Student: Which surface of the target does this nanobody cover?

Tutor: It covers a helical face, with neighbouring strands and loops, on a type II toxin-antitoxin HicB family antitoxin from Lactobacillus helveticus. The surface mixes acidic side chains with aromatic and small ones. Every structure and outcome here is computed, and none is measured.

Student: The target sequence is: MILYFEKFHKNSDNQYEVSFPDLEPYAATYGDTLEEAIQSAHDSLTGYLLTEEDFHEEVPTPTDDPEKFKLKEPNFLVPVQVDLQLEREKEENKLVKKKL

The starting nanobody is: DVQLVESGGGLVQPGGSLRLSCAASGFTLSKYNMGWFRQAPGKEREFIGGIERYGSRIYYAVSVKGRFTISRDNSKNTLYLQMNSLRPEDTAVYYCAAAPRPGGRNTEAYDYWGQGTLVTVSS

Backbone model:
Amino acid sequence: MILYFEKFHKNSDNQYEVSFPDLEPYAATYGDTLEEAIQSAHDSLTGYLLTEEDFHEEVPTPTDDPEKFKLKEPNFLVPVQVDLQLEREKEENKLVKKKL
Amino acid sequence: DVQLVESGGGLVQPGGSLRLSCAASGFTLSKYNMGWFRQAPGKEREFIGGIERYGSRIYYAVSVKGRFTISRDNSKNTLYLQMNSLRPEDTAVYYCAAAPRPGGRNTEAYDYWGQGTLVTVSS
């Protein structure tokens, strides 16, 4: 299980913009609703972690204290947790299904 | 030798339509995060939309949502941008970009860029 904090804000077009302060410039994403943005954030973090694993690269150390981000309104933090082994298995199962 | 080549730009009247192509070589397009950007004279490069590798989500900037459509043809290794209801404000050089890591709207996250194709919308 790997956890990163992500910064959310609702923009003037009523979309939720999502960035990962620990992963800049990568993994930025969005959602039209809060629920979509949370799912997109999980998907984008998963895609980042799977990609770094593919390249055998180390990932940045997550910031573990949310107060260190020093957020300004209207930004807020959402913790996102990824089980990388599970997500890799899901991707491998998709490849097996396509071959069949 | 990763390469992206945009084509299909040109002069079009307001309200018209145009389809841009981005042909990829040296990599499999569906294994990369892809984005479309544009740059008008005197302005910064603007994200228009893209397709993420994992999850295959397609995102559009508000300025083009409902008018532009992104699609891909994996057999031709090509990304498309269908532009409808074109306006003079859409006049710009259009770029496609690719990154192995998710980049979203952030131009700094994209590793590979085409040279661009000019779209002019003028009455």
């Amino acid at each position: 299980m790997i956890l990163y904090f992500e910064k959310f804000h609702k923009n003037s077009d009523n979309q939720y913009e999502v960035s990962f302060p620990d992963l800049e410039p990568y993994a930025a994403t969005y959602g039209d609703t809060l629920e979509e943005a949370i799912q997109s954030a999980h998907d984008s973090l998963t895609g980042y972690l799977l990609t770094e694993e593919d390249f055998h690269e180390e990932v940045p150390t997550p910031t573990d204290d949310p107060e260190k981000f020093k957020l300004k309104e209207p930004n807020f933090l959402v913790p996102v947790q990824v089980d990388l082994q599970l997500e890799r298995e899901k991707e491998e199962n998709k490849l097996v299904k396509k071959k069949l | 030798d990763v390469q992206l080549v945009e084509s299909g730009g040109g002069l079009v009247q307001p309200g018209g339509s145009l389809r841009l192509s981005c042909a990829a070589s040296g990599f499999t397009l569906s294994k990369y995060n892809m984005g479309w950007f544009r740059q008008a004279p005197g302005k910064e490069r603007e994200f228009i939309g893209g397709i993420e590798r994992y999850g295959s989500r397609i995102y559009y900037a508000v300025s083009v949502k409902g008018r532009f459509t992104i699609s891909r043809d994996n057999s031709k290794n090509t990304l498309y941008l269908q532009m409808n209801s074109l306006r003079p404000e859409d006049t710009a050089v259009y770029y496609c970009a690719a990154a192995p890591r998710p980049g979203g709207r952030n131009t700094e996250a994209y590793d590979y860029w085409g040279q661009g194709t000019l779209v002019t919308v003028s009455s």

Numbering runs sequentially along each chain, without an antibody scheme. What do Gly55→Phe and Ser56→Gly do in the binder's CDR2 loop?

Tutor: Neither original residue has a steady target contact. The modelled interface improves, and this becomes the working design. The binder's Phe55 lies against target Asp43 and Thr46, while Gly56 makes no lasting contact. The ring probably helps by covering more helix surface, though the substitutions are not tested separately.

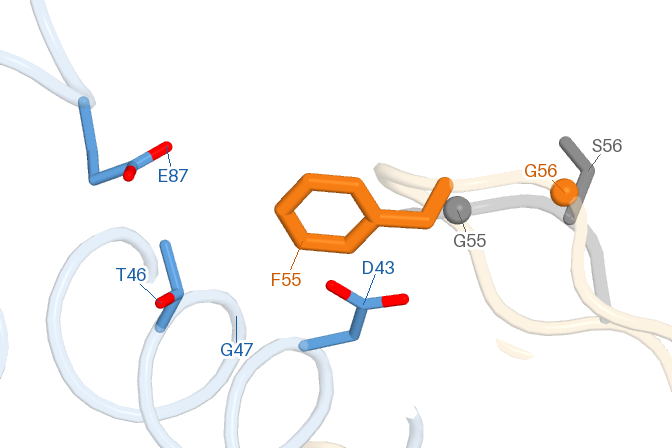
Gly55→Phe and Ser56→Gly near target Asp43, Thr46, Gly47 and Glu87, with old side chains gray, new ones orange and target residues blue. Here and below, any dashes link polar atoms that lie close in one sampled model; only those that persist from model to model count as bonds in the text.

Student: What about Lys31→Arg in CDR1 with Gly103→Ile in CDR3?

Tutor: Lys31 has no regular partner, and Gly103 only grazes target Ala27 and Ala28. The modelled interface deteriorates sharply. The binder cannot be placed with confidence, so no contacts show which substitution is responsible.

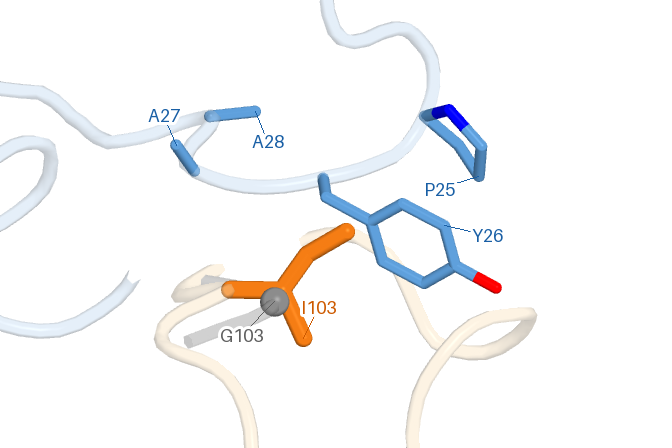
Gly103→Ile with target Pro25, Tyr26, Ala27 and Ala28.

Student: And Pro100→Trp with Pro102→Asn, both in CDR3?

Tutor: Pro100 rests on the target's Phe55 and hydrogen-bonds through its backbone to target Thr51. Pro102 shares a backbone hydrogen bond with target Ala27 and sits against target Ser44, Gly47 and Tyr48. This design brings a large deterioration in the modelled interface, with no reliable pose. Prolines restrict the backbone, so removing both may loosen the loop.

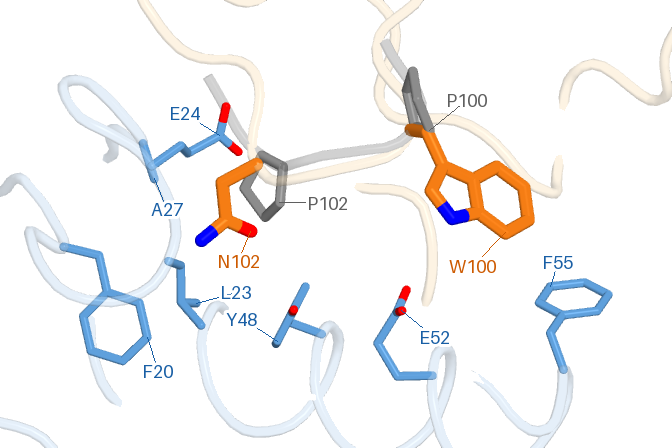
Pro100→Trp and Pro102→Asn with target Ala27, Tyr48, Glu52 and Phe55, the old binder overlaid on the new pose.

Student: How does Pro102→Ser fare with Arg105→Lys?

Tutor: Pro102 has those same contacts, while CDR3's Arg105 forms a salt bridge with target Glu17, hydrogen-bonds to target Gln15 and leans on target Tyr30. Again the modelled interface deteriorates greatly, leaving the placement uncertain. Keeping the positive charge is not enough in this pair, although the lost proline could account for that.

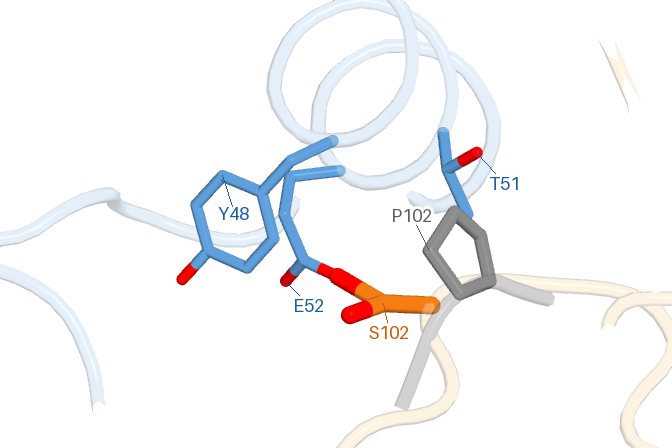
Pro102→Ser with target Tyr48, Thr51 and Glu52, the old binder overlaid on the new pose.

Student: Suppose Arg105→Lys comes with Ala109→His?

Tutor: Arg105 pairs with target Glu17, and Ala109, further along CDR3, touches target Tyr26. The modelled interface deteriorates severely, and no dependable pose emerges. Lysine may not reproduce the contacts of arginine's broad, flat tip, or histidine may be too bulky.

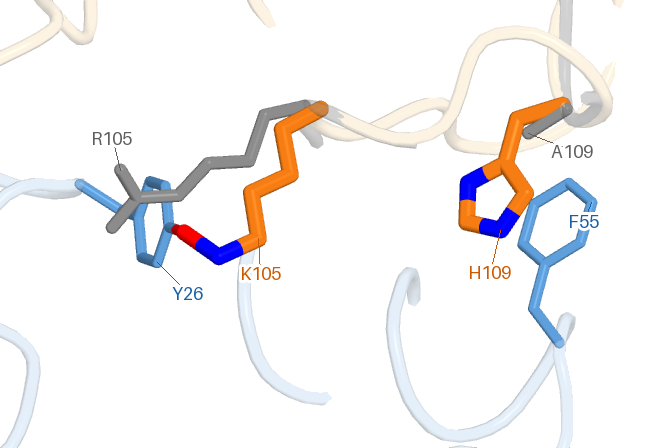
Arg105→Lys and Ala109→His with target Tyr26 and Phe55, the old binder overlaid on the new pose.

Student: What happens with Arg57→Pro, Pro102→Val and Gly104→Tyr?

Tutor: CDR2's Arg57 contacts target Gln39 and Ser40 and forms a salt bridge with target Asp43. Pro102 holds target Ala27, and Gly104 brushes target Ala28. A steep deterioration of the modelled interface follows, without a trustworthy pose. Adding one proline and removing another might distort both loops, but the three effects cannot be separated.

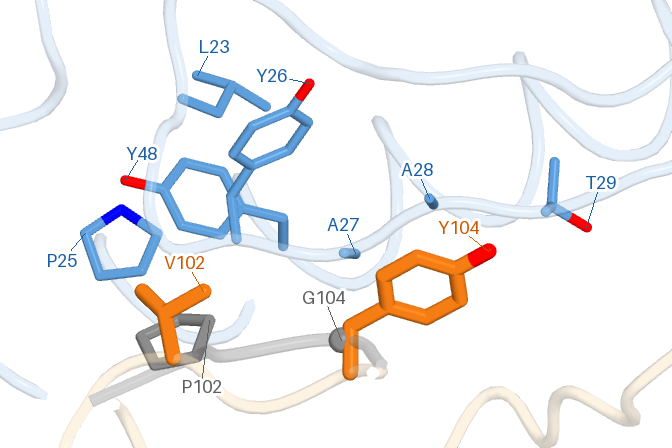
Pro102→Val and Gly104→Tyr with target Pro25 through Thr29 and Tyr48, the old binder overlaid on the new pose.

Student: And the binder's Phe55→Tyr, Tyr59→Ile and Arg105→Glu?

Tutor: Phe55 covers target Asp43 and Thr46, and Arg105 pairs with target Glu17. CDR2's Tyr59 hydrogen-bonds to target Thr29 and rests on target Tyr30. The modelled interface deteriorates. Tyr55 keeps the packing and adds a hydrogen bond to target Glu87, but Ile59 loses the bond to Thr29, and Glu105 brings negative charge beside Glu17. That repulsion plausibly contributes.

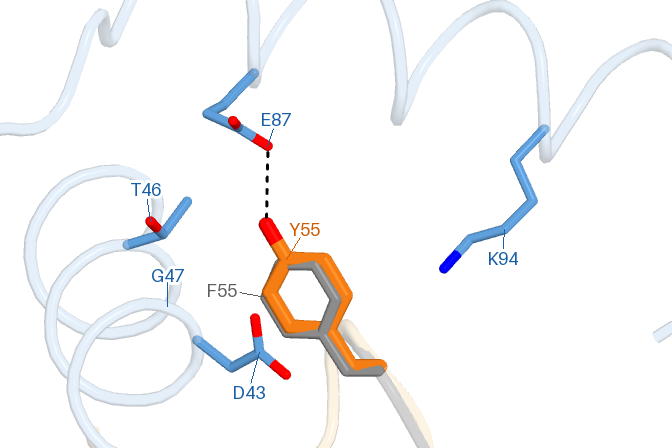
Phe55→Tyr with target Asp43, Thr46, Glu87 and Lys94.

Student: What about Pro100→Ile, Gly103→Ile and Gly104→Trp?

Tutor: Pro100 contacts target Thr51 and Phe55, while the glycines only skim the target around Ala27 and Ala28. The modelled interface improves, so all three join the working design. Ile100 still meets target Phe55, Ile103 rests on target Pro25 and Tyr26, and Trp104 spreads across target Glu17, Ala28, Thr29 and Tyr30. Filling this nearly unused surface probably explains the gain. Ile103 also appeared in an unfavorable pair earlier, which shows why a group's outcome cannot be assigned to each member.

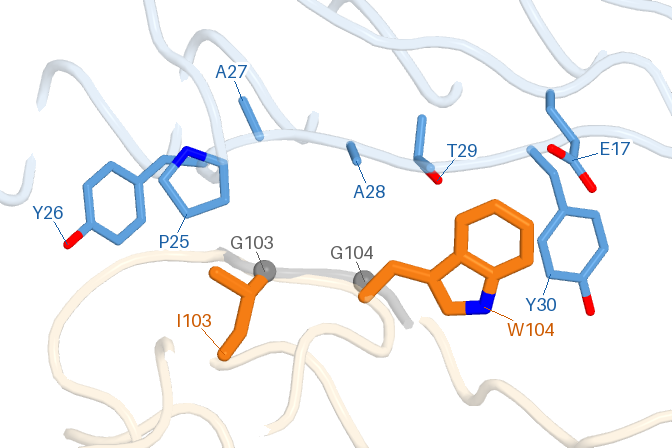
Gly103→Ile and Gly104→Trp with target Glu17 and Pro25 through Tyr30.

Student: How do Arg57→Phe and Ala109→Lys turn out?

Tutor: Arg57 now hydrogen-bonds to target Ser40 and the backbone of target Tyr30, and Ala109 lightly touches target Pro25 and Tyr26. The modelled interface deteriorates markedly, with no convincing placement. Phenylalanine's side chain cannot make those bonds, and lysine may crowd the target loop. Either could matter.

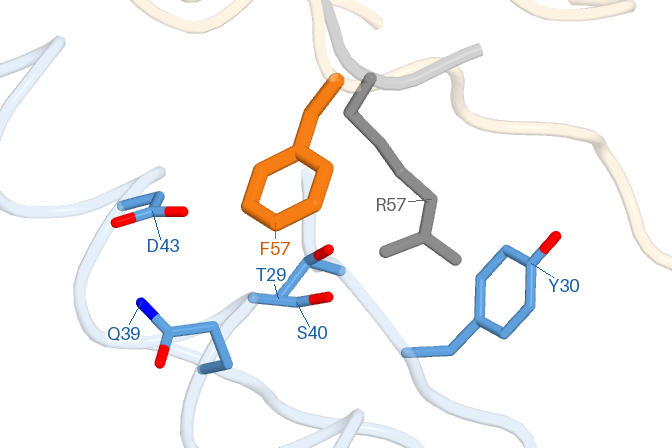
Arg57→Phe with target Thr29, Tyr30, Gln39, Ser40 and Asp43.

Student: What does Arg105→Ser do alone?

Tutor: Arg105 still has its salt bridge with target Glu17. With serine there, the modelled interface deteriorates. Ser105 finds no steady partner, and contacts gained elsewhere do not compensate. This single substitution is cleaner evidence that the charge pair helps.

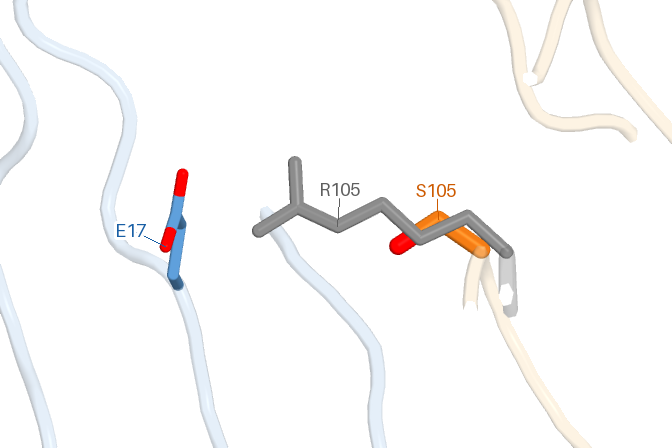
Arg105→Ser with target Glu17.

Student: And Ile100→Leu with Trp104→His?

Tutor: Ile100 meets target Phe55, and Trp104 covers target Glu17 and Ala28 through Tyr30. The modelled interface deteriorates heavily, and the pose becomes unreliable. Smaller, more polar histidine may cover that patch poorly, though leucine's different branching could also contribute.

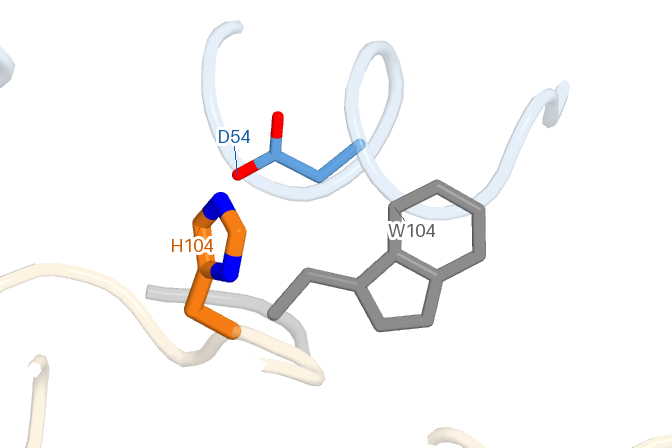
Trp104→His with target Asp54, the old binder overlaid on the new pose.

Student: What if the pair is Ile100→Val and Trp104→Phe?

Tutor: Starting from those same contacts, the modelled interface again deteriorates greatly. Val100 still touches target Phe55, and Phe104 retains target Ala28, Thr29 and Tyr30 but misses target Glu17. Both side chains are smaller, which suggests looser packing, yet the contacts hardly explain so large a loss.

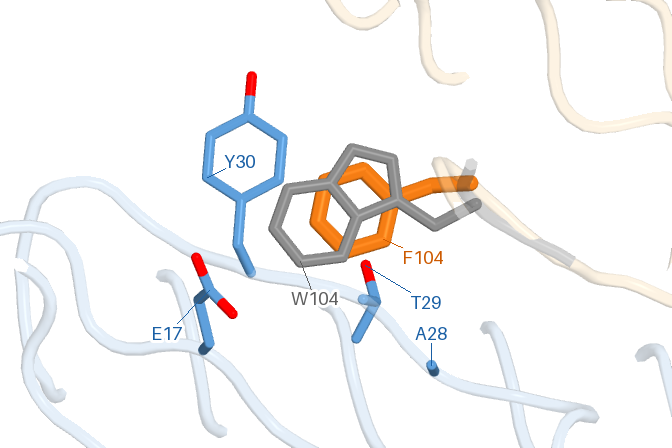
Trp104→Phe with target Glu17, Ala28, Thr29 and Tyr30.

Student: What about Arg53→Tyr in CDR2?

Tutor: Arg53 forms a salt bridge with target Asp54. The result is a large deterioration in the modelled interface. Tyr53 only grazes target Thr51 and Asp54, so a neutral ring apparently cannot replace the positive charge facing this acid.

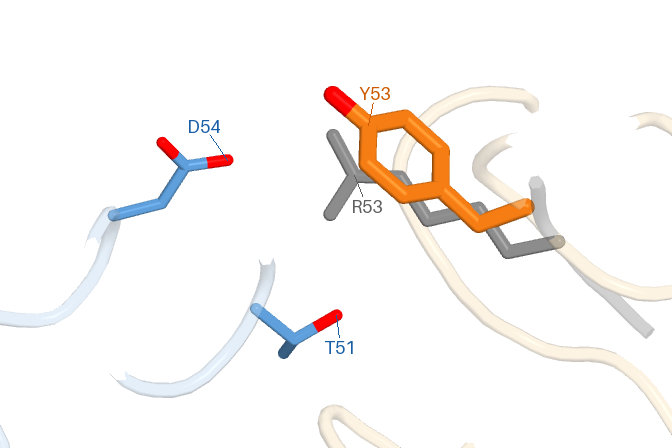
Arg53→Tyr with target Thr51 and Asp54.

Student: And the binder's Glu52→Arg, next door?

Tutor: That glutamate scarcely reaches target Gly47. The modelled interface improves, and Arg52 enters the working design. It hydrogen-bonds to target Ser44 and the backbone of target Ala28. Nearby, the binder's Arg57 trades its hydrogen bonds for a salt bridge with target Asp43. Arginine's reach and hydrogen-bond donors probably suit this spot, as may its charge on an acidic surface.

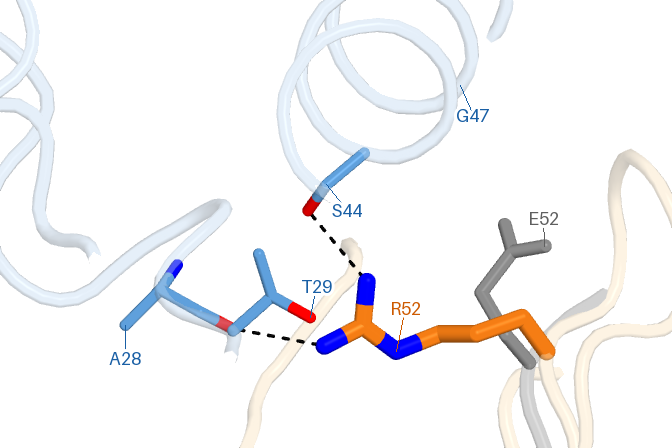
Glu52→Arg with target Ala28, Thr29, Ser44 and Gly47.

Student: What does Pro102→Leu do alone?

Tutor: Pro102 bonds backbone to backbone with target Ala27 and nestles against target Gly47 and Tyr48. The modelled interface deteriorates sharply. The binder adopts a different pose, in which Leu102 retains only Gly47. Proline's compact, rigid ring seems important, consistent with every earlier design that replaces it.

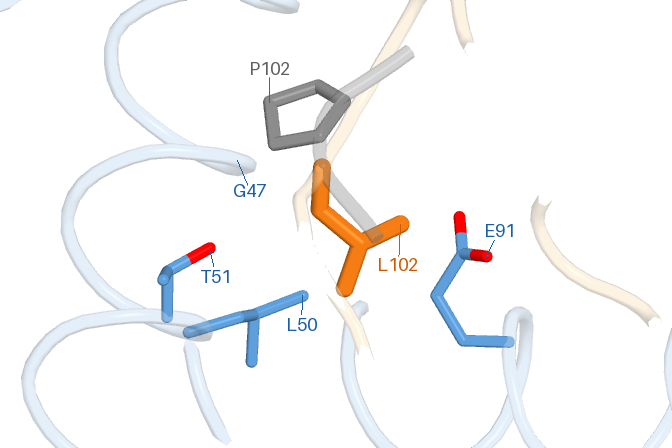
Pro102→Leu with target Gly47, Leu50, Thr51 and Glu91, the old binder overlaid on the new pose.

Student: How about Tyr59→Ile with Trp104→His?

Tutor: Tyr59 now hydrogen-bonds to target Thr29 and Ser40, and both it and Trp104 lie against target Tyr30. The modelled interface deteriorates severely, and the binder's position is uncertain. Losing a hydroxyl and a broad ring may undermine the same patch, but neither substitution is isolated.

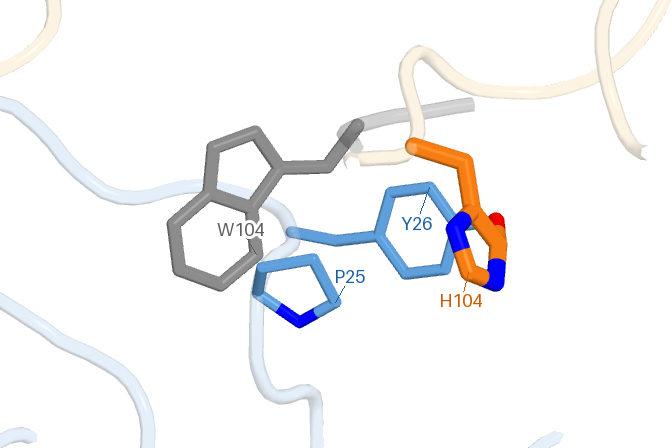
Trp104→His with target Pro25 and Tyr26, the old binder overlaid on the new pose.

Student: Which design is best overall?

Tutor: It is the working design carrying Glu52→Arg, Gly55→Phe, Ser56→Gly, Pro100→Ile, Gly103→Ile and Gly104→Trp. Its modelled interface improves greatly on the starting one and is predicted with confidence.

Its sequence is: DVQLVESGGGLVQPGGSLRLSCAASGFTLSKYNMGWFRQAPGKEREFIGGIRRYFGRIYYAVSVKGRFTISRDNSKNTLYLQMNSLRPEDTAVYYCAAAIRPIWRNTEAYDYWGQGTLVTVSS

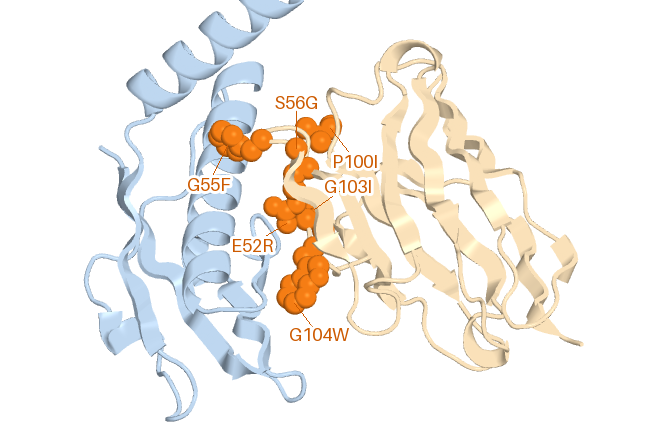
The whole final complex, with the target pale blue, the binder pale orange and side chains differing from the start as orange spheres.

Student: So what does this target want from a binder?

Tutor: The predictions favor arginines facing its acidic and polar sites: Arg53 at target Asp54, Arg105 at target Glu17, and Arg52 at target Ala28 and Ser44. They also favor Pro102 against target Ala27, Gly47 and Tyr48. Single substitutions support each of these.

Grouped substitutions suggest broad hydrophobic cover, with the binder's Phe55 over target Asp43 and Thr46, Ile100 on target Phe55, Ile103 on target Tyr26, and Trp104 across target Glu17 and Ala28 through Tyr30. They also suggest keeping the polar contacts of the binder's Arg57 and Tyr59. Its Tyr54 touches the helical face too, but is never varied.

The predictions argue against replacing Pro102, removing the salt bridges or placing an acid opposite target Glu17. With less certainty, they also disfavor a smaller ring at binder position 104 and a larger side chain at 109.